Engineering an antibody Fv against a scavenger receptor cysteine-rich domain

The target is the SRCR domain of a scavenger receptor cysteine-rich domain superfamily protein from Patiria pectinifera.

Target sequence (residues cited without a prefix): IRLVSGNQREFGAVELLVDSQWGSICADNWGPNEGAVACKQLGYCAAKGTQKGLQPARTQGKMHFSSMNCTGSESRLRDCVHTYGGYTCNGLVFEAVVQCK

Starting Fv (heavy chain H: and light chain L:, each numbered sequentially): VH: EVQLVESGGGVVQPGRSLRLSCAASGFDFSIYSMHWVRQAPGKGLEWVAVILYSEDTKYYADSVKGRFTISRDNSKSTLYLQMNNLRAEDTAVYYCARDAHDFDKFESVEAGQIGYWGQGTLVTVSS VL: QSVLTQPPSVSAAPGQKVTISCSGSSSNIEKAAVSWYQQLPGTAPKLLIYDDKKRASGIPDRFSGSKSGTSATLGITGLQTGDEADYYCGTLDVSKIVNVFGGGTKLTVL

The predicted pose of the binder on its target:
Amino acid sequence: IRLVSGNQREFGAVELLVDSQWGSICADNWGPNEGAVACKQLGYCAAKGTQKGLQPARTQGKMHFSSMNCTGSESRLRDCVHTYGGYTCNGLVFEAVVQCK
Amino acid sequence: EVQLVESGGGVVQPGRSLRLSCAASGFDFSIYSMHWVRQAPGKGLEWVAVILYSEDTKYYADSVKGRFTISRDNSKSTLYLQMNNLRAEDTAVYYCARDAHDFDKFESVEAGQIGYWGQGTLVTVSS
Amino acid sequence: QSVLTQPPSVSAAPGQKVTISCSGSSSNIEKAAVSWYQQLPGTAPKLLIYDDKKRASGIPDRFSGSKSGTSATLGITGLQTGDEADYYCGTLDVSKIVNVFGGGTKLTVL
Repeated sequence: IRLVSGNQREFGAVELLVDSQWGSICADNWGPNEGAVACKQLGYCAAKGTQKGLQPARTQGKMHFSSMNCTGSESRLRDCVHTYGGYTCNGLVFEAVVQCK
Repeated sequence: EVQLVESGGGVVQPGRSLRLSCAASGFDFSIYSMHWVRQAPGKGLEWVAVILYSEDTKYYADSVKGRFTISRDNSKSTLYLQMNNLRAEDTAVYYCARDAHDFDKFESVEAGQIGYWGQGTLVTVSS
Repeated sequence: QSVLTQPPSVSAAPGQKVTISCSGSSSNIEKAAVSWYQQLPGTAPKLLIYDDKKRASGIPDRFSGSKSGTSATLGITGLQTGDEADYYCGTLDVSKIVNVFGGGTKLTVL
């Protein structure tokens, strides 16, 4: 897991490594619970906030997961309910963004 | 609280250039996408451009592509619009605007919705 | 011509209800959140509704938003003379990654 596209270490778009490729998460169900799990997985205490952010053109079309649905207590995003593959995010250009604290 | 103050408007002749500035305060400027929206006198709103928090990603309305450049200086909390080759149809009040989401709130708002607007600066292009 | 189509004007008496429609397409209203903006005479616009139906802070519950397919609707009940304004819908066109507004609707309270 990593944060990209931000100018601060604790802020950015969330990416996960799958099959040696970094990819983003579709923001179709992205909210505070998902942000909390992401920030915990990154080694932070909590999420300060989340956004359904506009995907930069250079990263569009590389989404690994969609419909991410966490309780907030999971250790890793992949342990949450999700759909593999970004094509279920058809016509949506919104990616998961988080600020951690 | 959130404040956006535009400056740099004025009267210019067609074909000339003008640079607008927007001073931002009351929020962490560097993590928000910023917009310019304009309104010709007596007309509706027309979106002009956005610059993402990533700084290198920008989108423009077709009416201004190739003539206008949006930019930002995060160290000064300032948004810019460089307007070249101005035309009479560019006459409008230009609003600086910020995305509606708020990282200090426990909700996830979709990008592209405009939550905060400045008071605008008038640009008049006439001979 | 605006990408999003709104009626040019609507009117009703104080206390009544109006709706303002916003017609778009499968590349905008159907795929991206709709927001609504109020512009009182001589002022900057302000956000009324975001994420299709959520009210911005300080907006009374007589303002409501809804979306169905490629169309969105702003509802205003209990009309007051202070509601006279121009109203705009807005969304993202995901095919071009540009924001678009409706042409605006002038509300007159008679």

All structures and binding effects described here are computed predictions, not experimental measurements.

Variant 1. H:S30G/L:L92I ranks about level with the starting design, which remains the parent sequence. In CDR-H1, glycine gives up the serine's hydrogen bond to Q8. In CDR-L3, isoleucine keeps the leucine's contact with F94 and also reaches L54. The loss and gain may cancel, or both may matter little.

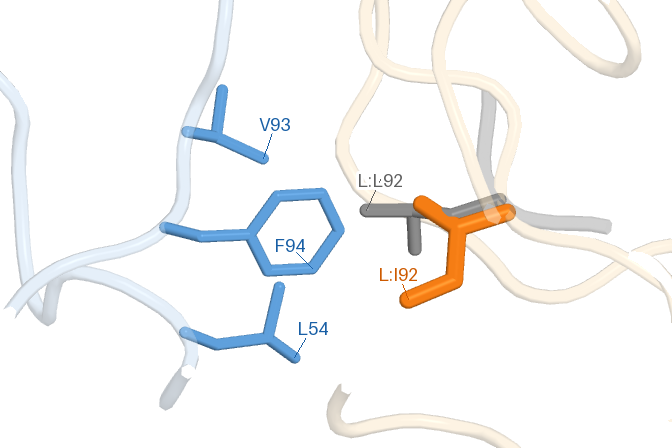
L:L92I is shown with the old side chain in gray, the new one in orange, and target residues L54, V93 and F94 in blue. These views use one predicted model apiece and draw its polar contacts as dashes; only those that persist from model to model count as bonds in the text.

Variant 2. H:D56W/H:F103Q/H:E110F is predicted to diminish binding sharply and is discarded. In the parent sequence, H:D56 of CDR-H2 forms a salt bridge with R58. In CDR-H3, H:F103 lies against F11, G49, T50, Q51 and V97, and H:E110 against K52 and F94. The variant cannot be placed reliably on the target, so its contacts are unknown, but losing both a charge pair and a well-packed aromatic ring is a plausible cause.

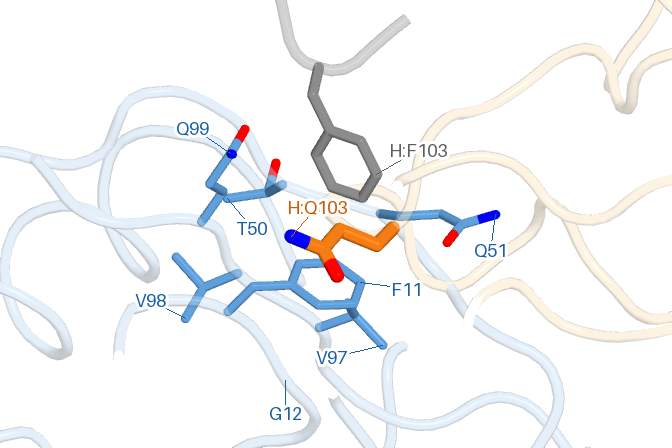
H:F103Q is overlaid on the parent's pose, near F11, T50, Q51 and V97.

Variant 3. H:H101N/H:S108T, both in CDR-H3, ranks higher and becomes the parent sequence. Asparagine stays against Q51 but lacks the histidine's hydrogen bond to it. Threonine retains the serine's hydrogen bond to T50 and trades one to the W30 backbone for packing against W30, G31 and Q51. Elsewhere, H:Y59 gains a hydrogen bond to the Q55 backbone. Either mutation could account for the improvement.

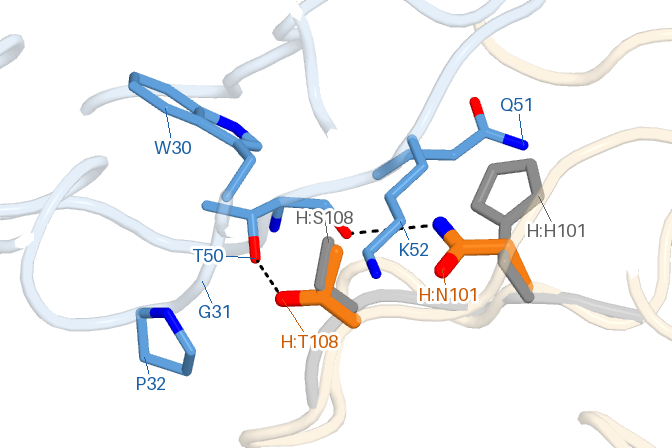
H:S108T and H:H101N appear with W30, G31, T50 and Q51.

Variant 4. L:I97R is predicted to boost binding and is carried forward. This CDR-L3 isoleucine touches L54 and V93. Arginine keeps both contacts, extends to P56 and A57, and hydrogen-bonds to the Q55 backbone in place of H:Y59, while H:T57 gains a bond to R58. Arginine probably suits this target loop because its long stem can pack while its tip donates hydrogen bonds.

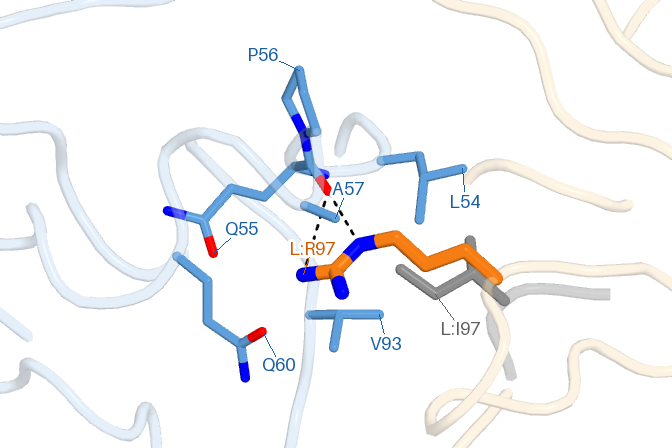
L:I97R is shown beside L54, Q55, P56, A57 and V93.

Variant 5. H:D28H/H:D99L/H:D104P ranks lower, so the parent sequence stands. The CDR-H1 histidine keeps a hydrogen bond to Q8 and adds one to Q99. In CDR-H3, however, leucine only grazes Q51, where aspartate forms a hydrogen bond, and proline abolishes the salt bridge with K48. Nearby, H:N101 loses its hold on T50 and Q51, and H:F103 leaves F11. These losses seem to outweigh the gains.

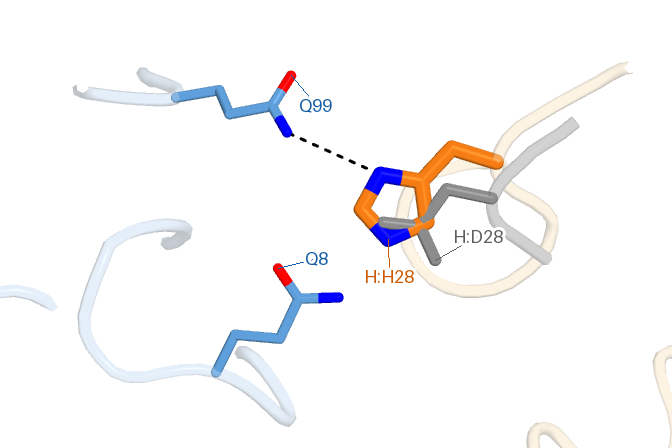
H:D28H is drawn with Q8 and Q99.

Variant 6. H:T57Q leaves predicted binding essentially unchanged and is not adopted. Glutamine at this CDR-H2 position still rests against P56 but loses the threonine's hydrogen bond to R58, suggesting that this bond contributes little.

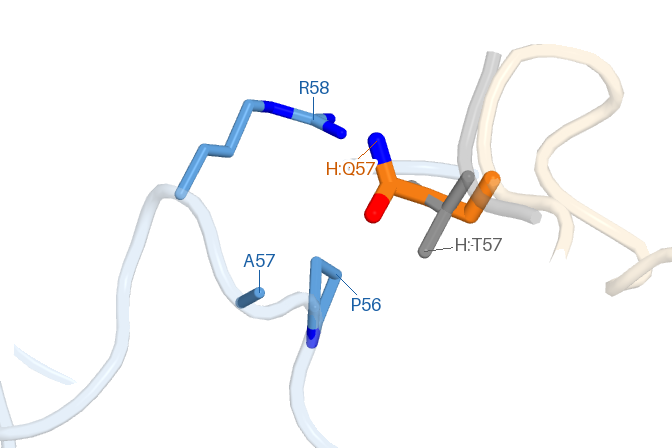
H:T57Q appears beside P56, A57 and R58.

Variant 7. The double reversion H:T108S/L:R97I is predicted to diminish binding and is rejected. Serine packs less widely than threonine but hydrogen-bonds to the backbones of W30, Q51 and K52. Isoleucine surrenders the arginine's contacts with Q55, P56 and A57. Given variant 4, removing the arginine is the likelier cause.

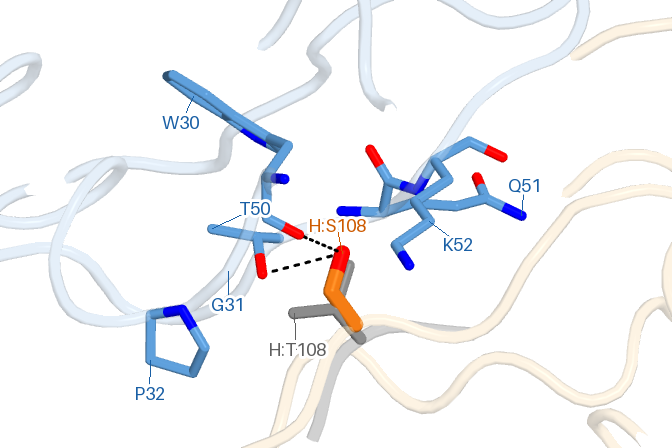
H:T108S is shown with W30, T50, Q51 and K52.

Variant 8. H:S30G alone ranks about the same as the parent sequence, which is retained. Without the serine hydroxyl, the hydrogen bond to Q8 gives way to a glancing contact. In agreement with variant 1, that bond appears dispensable.

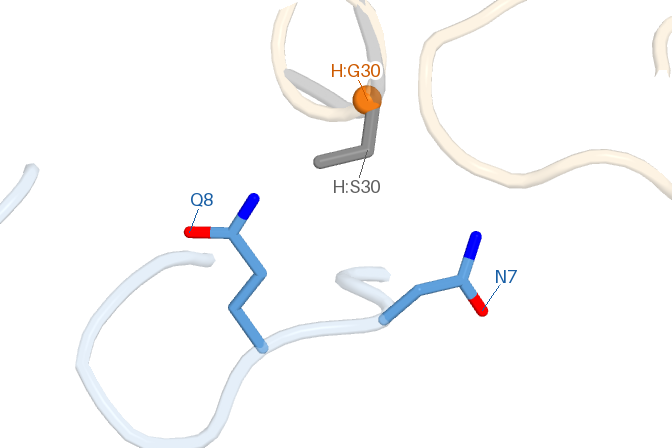
H:S30G is drawn next to N7 and Q8.

Variant 9. H:T108S/H:V109P/L:R97V ranks far lower and is dropped. Serine contacts only T50, and valine keeps only L54 of the arginine's partners. Proline preserves the backbone hydrogen bond from H:109 to K52, although its ring may constrain CDR-H3. Hydrogen bonds from H:T57, H:Y59 and H:N101 also disappear, so the penalty may be spread over several loops.

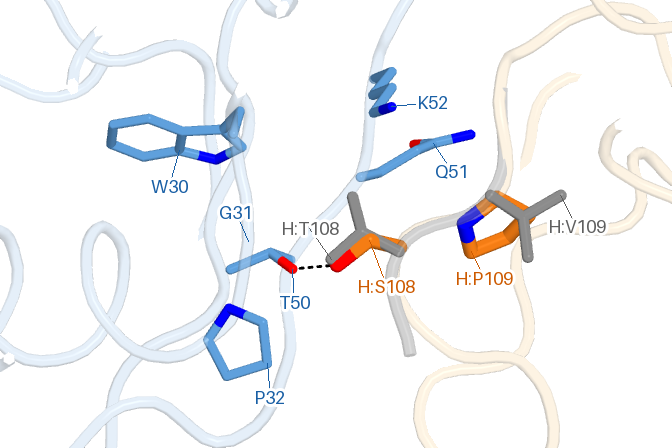
H:T108S and H:V109P appear with W30, T50, Q51 and K52.

Variant 10. H:S33D/H:T57Q/H:F106N is predicted to boost binding, and all three mutations enter the parent sequence. H:33 in CDR-H1 has no persistent target contact before or after. Glutamine again keeps P56 and loses the bond to R58, and the CDR-H3 asparagine meets P32 as phenylalanine does. Although H:Y53 gains contact with G6, the contacts do not clearly explain the improvement.

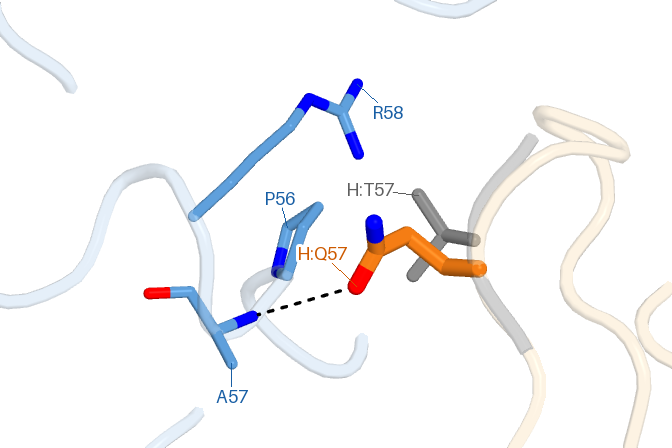
H:T57Q is shown with P56, A57 and R58.

Variant 11. H:I31W/H:T108F is predicted to diminish binding greatly and is set aside. The CDR-H1 tryptophan keeps contact with F11 and adds Q8 and Q99. Phenylalanine cannot make the threonine's hydrogen bond to T50, and it exchanges W30, G31 and Q51 for P32 and G49. H:N101 loses its bond to T50, and H:F103 its packing against T50 and Q51. The ring may be too bulky for this site, though the tryptophan could share responsibility.

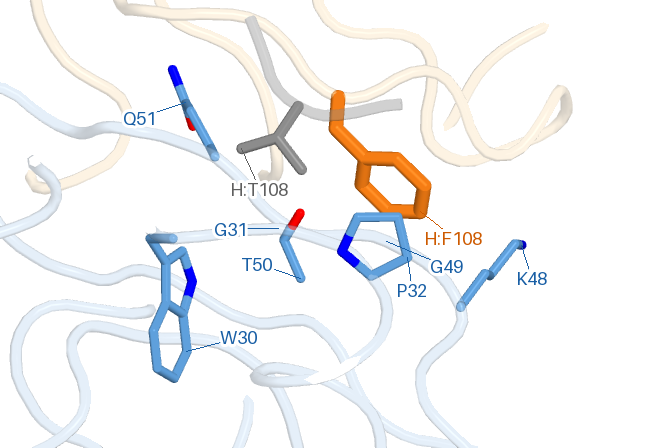
H:T108F is drawn among W30, P32, G49, T50 and Q51.

Variant 12. With H:S30R/H:T108S/L:L92F, the ranking hardly moves and the parent sequence is kept. Arginine hydrogen-bonds to Q8 as serine does, while H:D28 loses its own bond there. H:S108 exchanges some packing for hydrogen bonds to the target backbone, and L:F92 touches L54 as well as F94. As in variant 1, reaching L54 from this position brings no evident benefit.

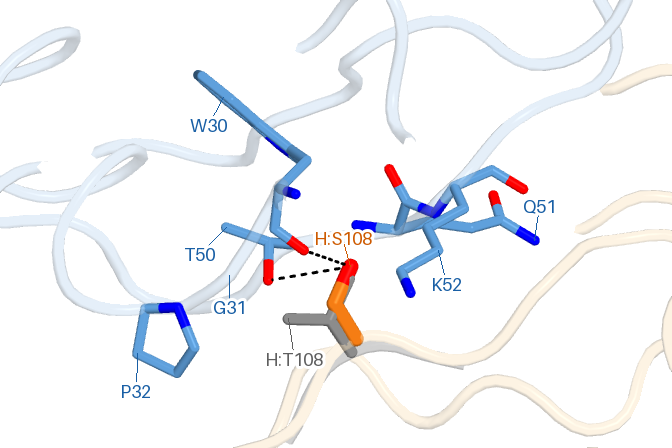
H:T108S appears beside W30, T50, Q51 and K52.

Variant 13. L:L92N/L:R97Q ranks lower and is not carried forward. Asparagine only brushes L54 and F94, whereas leucine sits against the F94 ring. Glutamine holds none of the arginine's contacts, which in this parent include a hydrogen bond to Q60. The salt bridge from H:D56 to R58 is also lost. These two amides probably offer too little nonpolar surface and reach to seat CDR-L3.

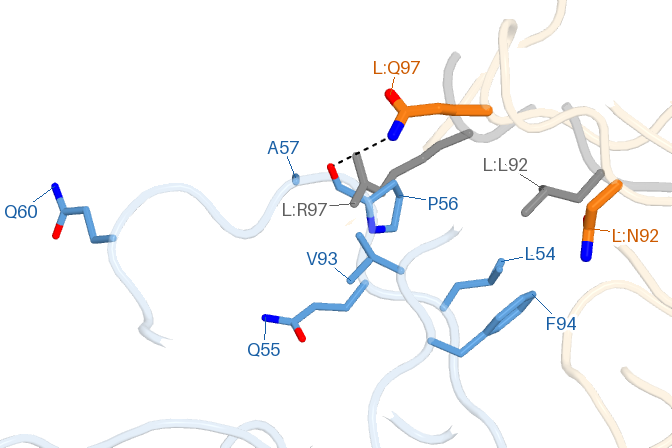
L:R97Q and L:L92N are shown with L54, Q55, Q60, V93 and F94.

Variant 14. H:T108S by itself is predicted to leave binding about the same, and threonine stays. Both residues hydrogen-bond to T50, and serine's bonds to the W30, Q51 and K52 backbones apparently offset its reduced packing. This points toward H:H101N as the source of the gain in variant 3, and toward the accompanying mutations in variants 7 and 9, although the parent sequences differ.

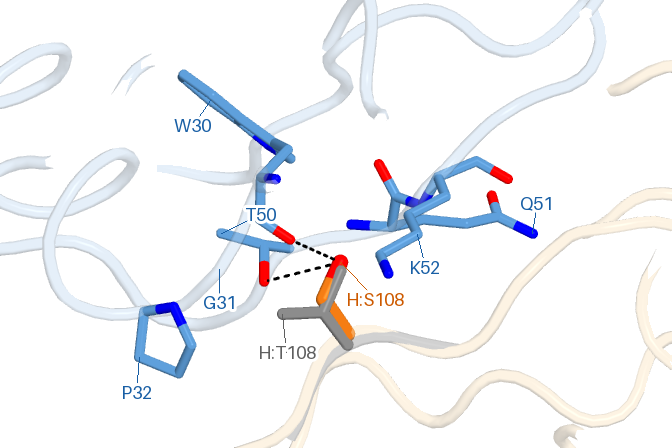
H:T108S is drawn with W30, G31, T50, Q51 and K52.

Variant 15. H:S54G/H:N101D/H:V109D ranks lower, leaving the parent sequence in place. The CDR-H2 glycine loses most of the contact with S5. H:D101 hydrogen-bonds to Q51 instead of the T50 backbone, while H:D109 keeps the backbone bond to K52. Elsewhere, H:D99 loses its bond to Q51, and H:Y53 and H:F103 both leave V97. Two extra negative charges may unsettle the already acidic CDR-H3.

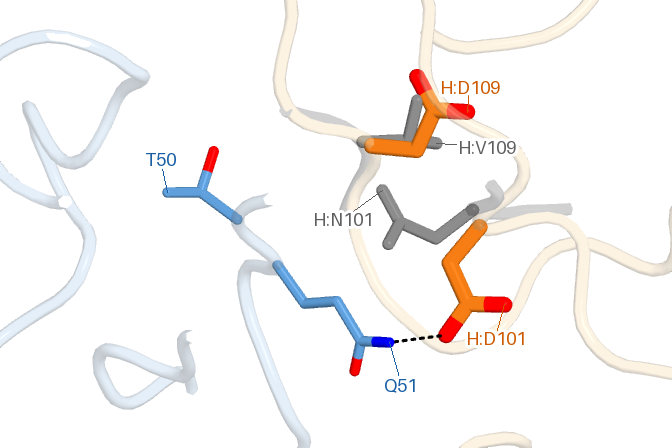
H:V109D and H:N101D appear with T50 and Q51.

The best design is variant 10, which carries H:S33D/H:T57Q/H:H101N/H:F106N/H:S108T/L:I97R and ranks far higher than the starting Fv.

Final sequence: VH: EVQLVESGGGVVQPGRSLRLSCAASGFDFSIYDMHWVRQAPGKGLEWVAVILYSEDQKYYADSVKGRFTISRDNSKSTLYLQMNNLRAEDTAVYYCARDANDFDKNETVEAGQIGYWGQGTLVTVSS VL: QSVLTQPPSVSAAPGQKVTISCSGSSSNIEKAAVSWYQQLPGTAPKLLIYDDKKRASGIPDRFSGSKSGTSATLGITGLQTGDEADYYCGTLDVSKRVNVFGGGTKLTVL

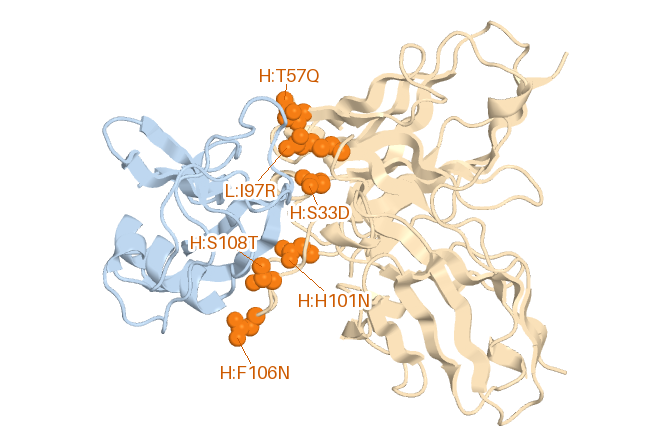
The final complex is shown with the target in pale blue, the binder in pale orange, and side chains that differ from the start as orange spheres.

Against this target, the predictions favor a CDR-H3 that lies along the K48 to L54 strand, with backbone hydrogen bonds from H:109 and H:111 to K52. The preferred loop has a small hydroxyl side chain, threonine or serine, at H:108 to bond with T50. It also has asparagine at H:101, an aromatic ring at H:103 against F11 and V97, and aspartates at H:99 and H:104 for Q51 and K48. These last preferences, like that for an aspartate at H:56 opposite R58, are inferred from combined mutations, and H:D33, H:Q57 and H:N106 are supported only as a set.

In the light chain, the clearest predicted preference is arginine at L:97, which packs along the L54 to A57 segment and bonds to its backbone. A hydrophobic residue at L:92 appears to suit F94. H:30 tolerates varied side chains, and its hydrogen bond to Q8 seems to add little. The predictions disfavor combinations that shorten L:97, remove the salt bridges or the H:103 ring, place a bulky residue at H:108, or introduce prolines or further negative charge into CDR-H3.